Interviewer: What is the target?

Designer: D,D-heptose 1,7-bisphosphate phosphatase from the Pseudomonas syringae group, or possibly one domain of it. The binder is a nanobody.

Interviewer: Here is the target: MARHYSADLKGLWFVGDSKGDLQAALAVDAQPVLVLTGKGRKTMNGEVPTGTLIFDDLAAVAAELIHTSASLNN

And the starting nanobody: QVQLVESGGGLVQAGDSLRVSCAGSGFTFSNSALGWFRQAPGKEREFVASISAFGRTVYADSVRGRFTISRDNAESMMYLQMNSLKPEDTAVYYCAASPRLSGGSRSEELYDYWGQGTQVTVSS

This is the structural model for those sequences.
């Protein structure tokens, strides 16, 4: 079933502050994104999945998404 | 070995423009958040500008509209174009990099690597 419904999850950002959140992102083939609020600094000091994007906080993530979606020729 | 090397500092007059450059090596430049910080004599180092791995820029209020941060990932270079310079801009300017961060940060403790700085002196 899943191989016939190939949703493009590569551009989907899954944002969290813990190892469990980053693992959940990988489980659905989303882009893991770590914020450094909450548990995030502790999580960053441990092992994080390769390719995890890291931002100060959720506001920084949102600003980047707005910037990236508005820019196609970067 | 990770290196960040600033260049392009100097003595200029108020109202002049100056471009400082930062060459990075020994890390994945294109995946890194980058920033410029400055320190005037007797003052704490302060944030100037940052640029995310994706090109989004953030500026301190004191430089917004006058300074432009940019990056050239192909050449592993970061730049700070400083226009309409004021004596208050006199400082040592440091480039900084965080290979772990994707978004730029105002918080200097999140930057892992630092250059030795380049002096900018603006006379009135």
């Amino acid at each position: 079933m899943a191989r016939h419904y190939s949703a493009d999850l590569k551009g989907l950002w899954f944002v969290g502050d813990s190892k469990g959140d980053l693992q959940a992102a990988l489980a659905v083939d989303a882009q893991p994104v770590l914020v450094l609020t909450g548990k995030g600094r502790k999580t960053m000091n441990g092992e994080v999945p390769t390719g995890t994007l890291i931002f100060d906080d959720l506001a920084a993530v949102a600003a980047e998404l707005i910037h990236t979606s508005a820019s196609l020729n970067n | 070995q990770v290196q960040l090397v600033e260049s392009g500092g100097g003595l200029v007059q108020a109202g002049d423009s100056l471009r400082v450059s930062c060459a990075g090596s020994g890390f994945t430049f294109s995946n890194s958040a980058l920033g410029w910080f400055r320190q005037a004599p007797g003052k704490e180092r302060e944030f100037v500008a940052s640029i995310s791995a994706f090109g989004r820029t953030v500026y301190a209020d004191s430089v917004r509209g006058r300074f432009t941060i940019s990056r050239d990932n192909a050449e592993s270079m970061m730049y700070l174009q400083m226009n309409s310079l004021k004596p208050e801009d006199t400082a040592v300017y440091y480039c900084a990099a965080s290979p772990r961060l994707s978004g730029g940060s105002r918080s200097e403790e999140l930057y892992d690597y630092w250059g030795q700085g380049t002096q900018v002196t603006v006379s009135s």

Numbering is sequential along each chain. Where is the site?

Designer: The nanobody's CDR2 and CDR3 loops face target strand residues L53 to F55, loop residues L36 and D56, and helical residues including R41, M44, E64 and H67. All structures and binding effects here are computed, not measured. The best design so far is the reference, beginning with this one.

Interviewer: Do R56N and S102W together strengthen the nanobody's hold?

Designer: No, predicted binding is far weaker, with no reliable pose. In the reference, R56 rests against target A63, E64 and H67, while S102 touches target L53 and F55 and hydrogen-bonds to the I54 backbone. Either edit could be responsible.

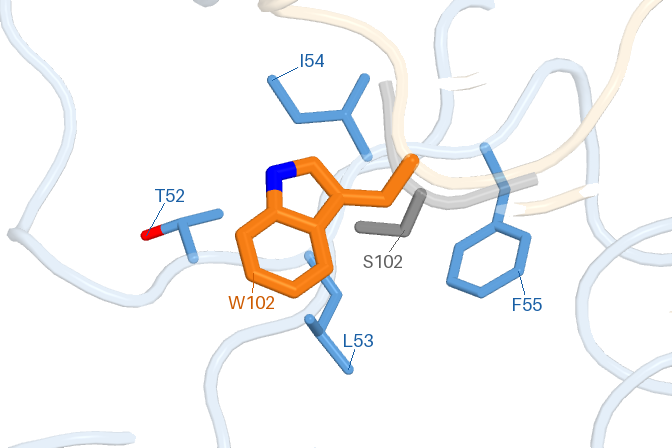
S102W beside target T52, L53, I54 and F55, with the old side chain gray, the new one orange and target residues blue. The close-ups each come from a single predicted structure, whose polar contacts are dashed; some don't hold up in repeat predictions, and the text doesn't count them.

Interviewer: Is F54Y enhancing, neutral or detrimental?

Designer: Strongly detrimental, as modelled. CDR2's F54 packs against target W13, L53 and E64; tyrosine keeps only E64. Its hydroxyl probably suits this partly hydrophobic spot poorly.

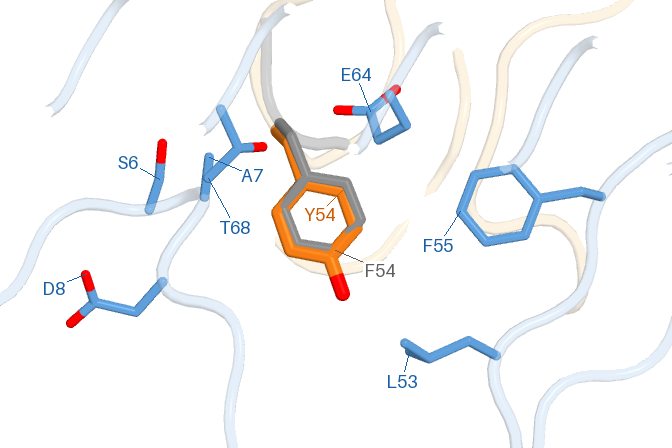
F54Y with nearby target residues including L53, F55 and E64.

Interviewer: Plainly, does G104V help or harm?

Designer: It harms predicted binding. Glycine and valine both merely graze target D56, so the contacts don't explain it. A branched side chain may strain this part of CDR3.

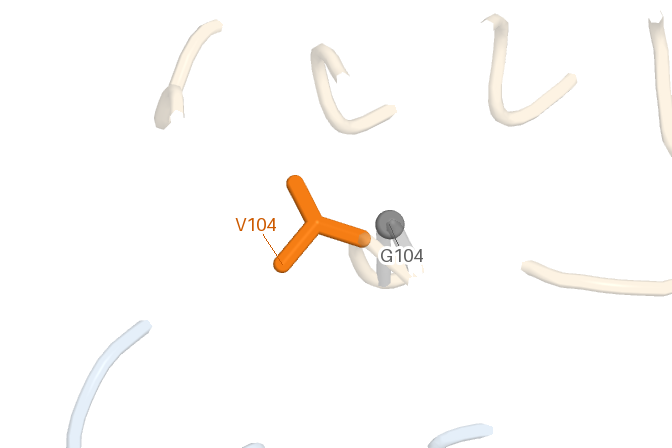
G104V, with no target residue near enough to draw.

Interviewer: Does S105T with L110F disrupt association?

Designer: Yes, severely in the prediction, which finds no dependable pose. The reference's S105 hydrogen-bonds to target D56, and its L110 lies against target L36. Both edits add bulk to CDR3, but this variant cannot separate them.

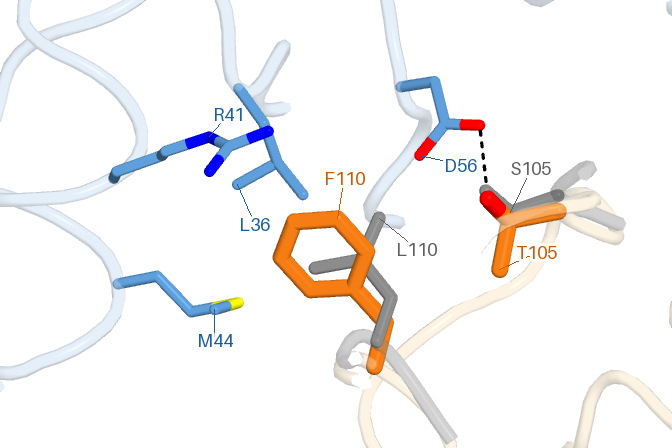
L110F and S105T with target L36, R41, M44 and D56.

Interviewer: Does S52N tighten binding?

Designer: No, computed binding drops sharply and the pose becomes uncertain. CDR2's S52 hydrogen-bonds to target E64. Asparagine can donate too, but its longer reach may not fit.

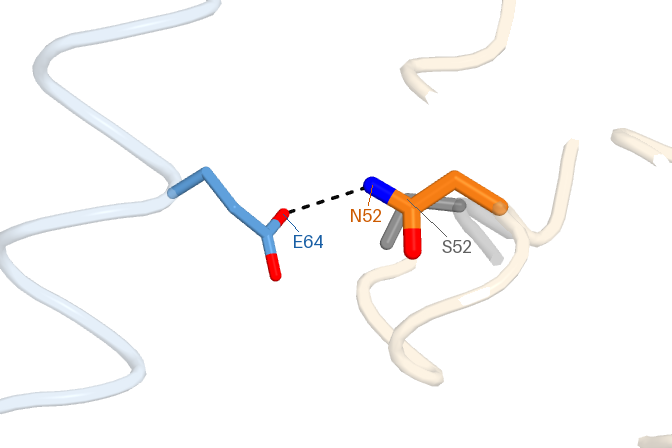
S52N beside target E64.

Interviewer: How would you classify G103E?

Designer: Highly detrimental in the model, leaving no trustworthy pose. CDR3's G103 makes a backbone hydrogen bond with target I54. So close to the strand, there may be no room for a side chain.

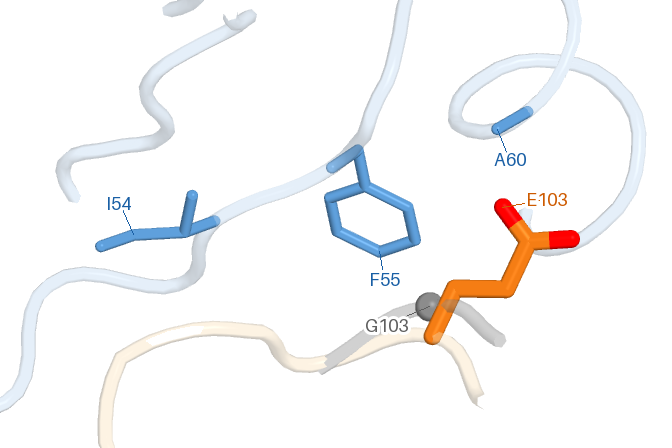
G103E with target I54, F55 and A60.

Interviewer: Do R100L and S105L help or harm?

Designer: Together they do great predicted harm, and no convincing pose emerges. R100 lies against target M44 and hydrogen-bonds to its backbone; S105 bonds to target D56. Leucine side chains can make neither bond, though each edit's share is unclear.

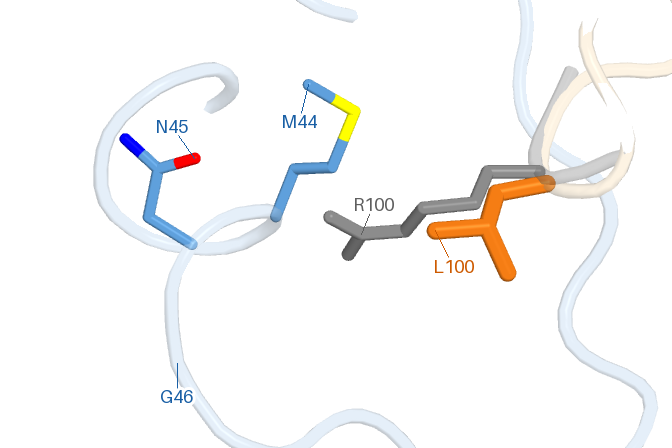
R100L, laid onto the reference pose, with target M44, N45 and G46.

Interviewer: Does L101Y disrupt association?

Designer: Yes, predicted association suffers badly, with no settled pose. CDR3's L101 packs against target I54, and a larger, polar-tipped ring may not fit there.

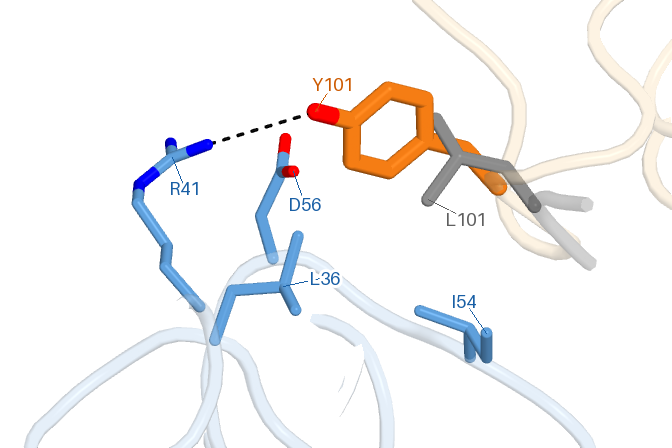
L101Y with target L36, R41, I54 and D56.

Interviewer: Does L110S strengthen the hold?

Designer: No, it is predicted to weaken greatly. Serine gains hydrogen bonds to target R41 and D56 but gives up leucine's contact with target L36. Polar bonds, which compete with water, apparently cannot replace that hydrophobic packing.

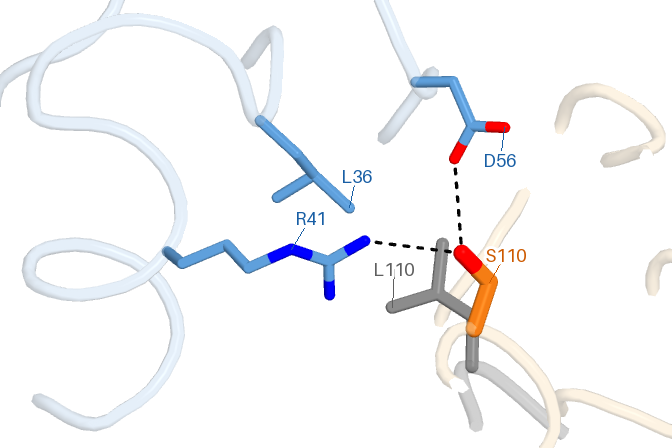
L110S with target L36, R41 and D56.

Interviewer: And G104A: enhancing, neutral or detrimental?

Designer: Enhancing, by prediction, so this variant becomes the reference. Alanine only brushes target D56, as glycine does, but the nanobody's L101 now also reaches target F55. A methyl group may steady the loop where valine is too bulky.

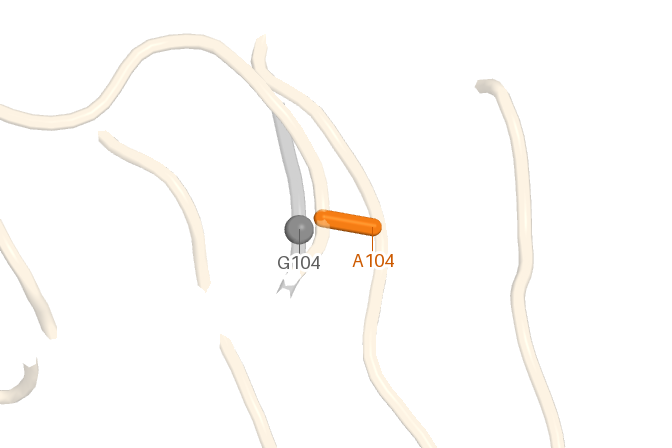
G104A, with no target residue within drawing range.

Interviewer: Does R100L help or harm without S105L?

Designer: It harms modelled binding. Arginine's packing and backbone hydrogen bond at target M44 give way to faint contact with target M44 and I54. Leucine seems to lack the reach.

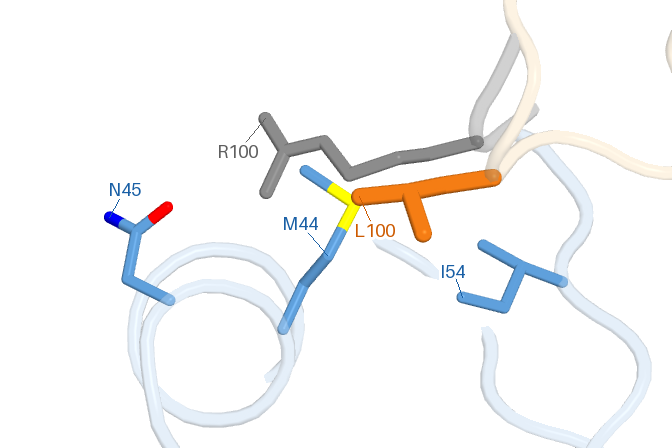
R100L with target M44, N45 and I54.

Interviewer: Does S102I disrupt association?

Designer: Yes, heavily in the prediction, and the pose is unreliable. Serine fits against target L53 and F55 while bonding to the I54 backbone. Isoleucine removes the hydroxyl and adds bulk, as tryptophan does in the earlier pair, suggesting a need for something small and polar.

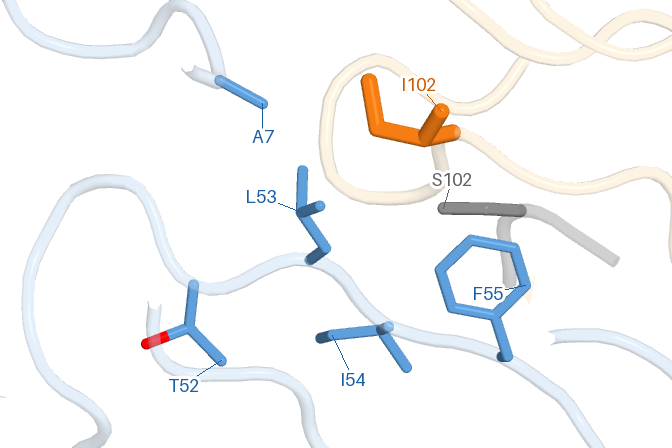
S102I with target residues including L53, I54 and F55.

Interviewer: Does R56I strengthen binding?

Designer: No, expected binding is much weaker. In this reference, R56 lies along target A63, E64 and H67 and forms a salt bridge with E64. Isoleucine keeps contact with E64 and H67 but loses A63 and the bridge. Length and charge probably both matter.

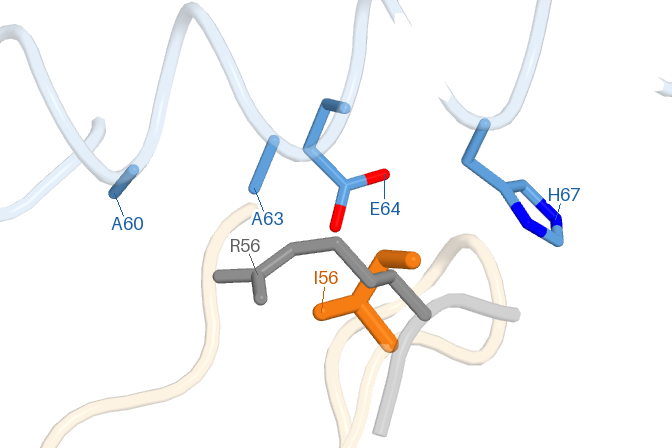
R56I with target A60, A63, E64 and H67.

Interviewer: Which class does G103M fall into?

Designer: Very detrimental, as computed, with no credible pose to retain glycine's backbone bond to target I54. Since uncharged methionine fares like glutamate, crowding or backbone shape is a likelier cause than charge.

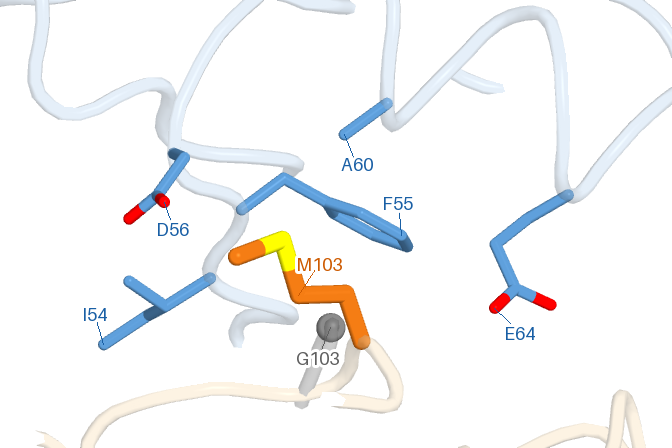
G103M with target residues including I54, F55 and A60.

Interviewer: Does T57P help or harm?

Designer: It helps predicted binding, and joins G104A in the reference. Threonine has no lasting target contact; proline just skims target H67, and the nanobody's F54 gains contact with target F55. Proline may stiffen CDR2 in a useful shape.

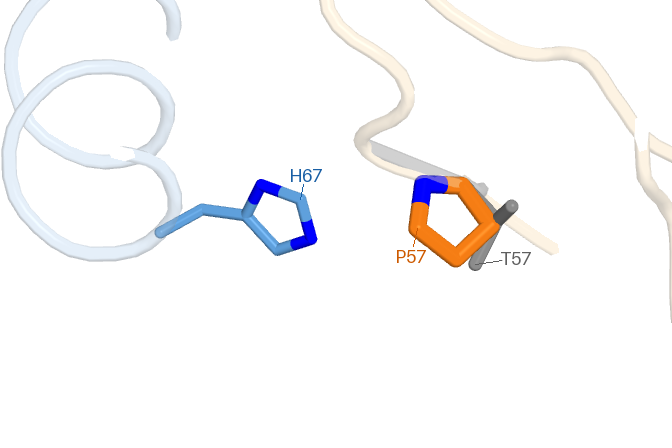
T57P beside target H67.

Interviewer: Does A53I with S105T disrupt association?

Designer: No, predicted association improves, and both are kept. Unlike alanine, the nanobody's I53 lightly touches target L53, while T105 preserves serine's bond to target D56. S102 gains packing against target I54, but the nanobody's F54 and L101 both lose target F55. Neither edit can take sole credit, though threonine's acceptance here casts suspicion on L110F in the earlier pair.

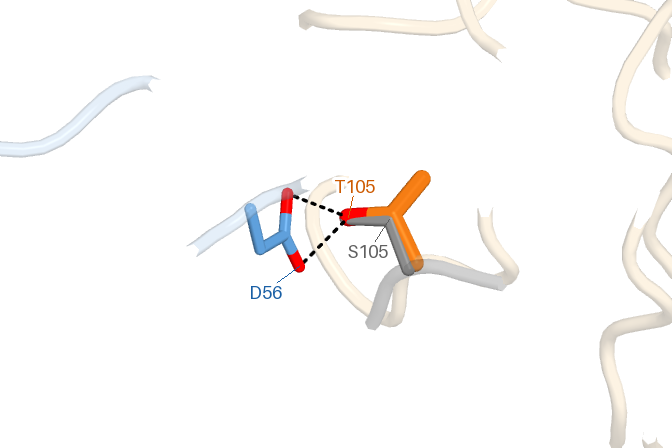
S105T beside target D56.

Interviewer: Which design is best overall?

Designer: The one carrying A53I, T57P, G104A and S105T. It is predicted to bind far better than the start, with a confidently modelled interface: QVQLVESGGGLVQAGDSLRVSCAGSGFTFSNSALGWFRQAPGKEREFVASISIFGRPVYADSVRGRFTISRDNAESMMYLQMNSLKPEDTAVYYCAASPRLSGATRSEELYDYWGQGTQVTVSS

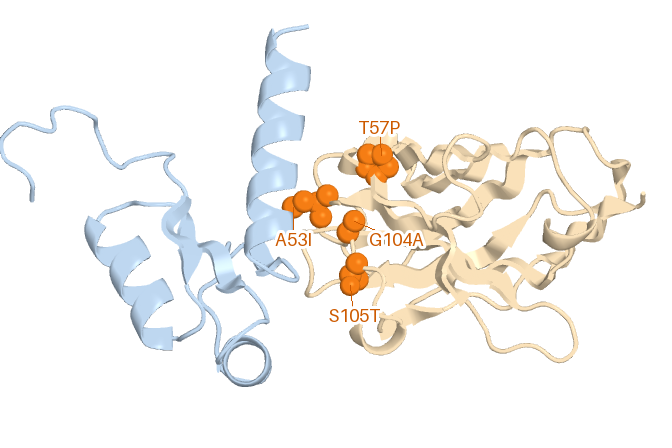
The whole final complex, with the target pale blue, the nanobody pale orange and side chains differing from the start as orange spheres.

Interviewer: What does this target want from a binder?

Designer: The predictions favor a close CDR3 fit along the target strand: leucine at 101 against I54, and serine at 102 and glycine at 103 bonding to its backbone. They favor long arginine at 100 against target M44, a small hydroxyl residue at 105 for target D56, and leucine at 110 against target L36 and R41. The nanobody's E109 forms a salt bridge with R41, though no variant tests it.

In CDR2, they favor serine at 52 and arginine at 56 engaging target E64, with phenylalanine at 54 against target L53. Predicted gains come at the margins, from alanine at 104, proline at 57, and isoleucine at 53 paired with threonine at 105. The models argue against enlarging positions 52 and 101 to 103, branching at 104, shortening either arginine, or adding polarity at 54 or 110.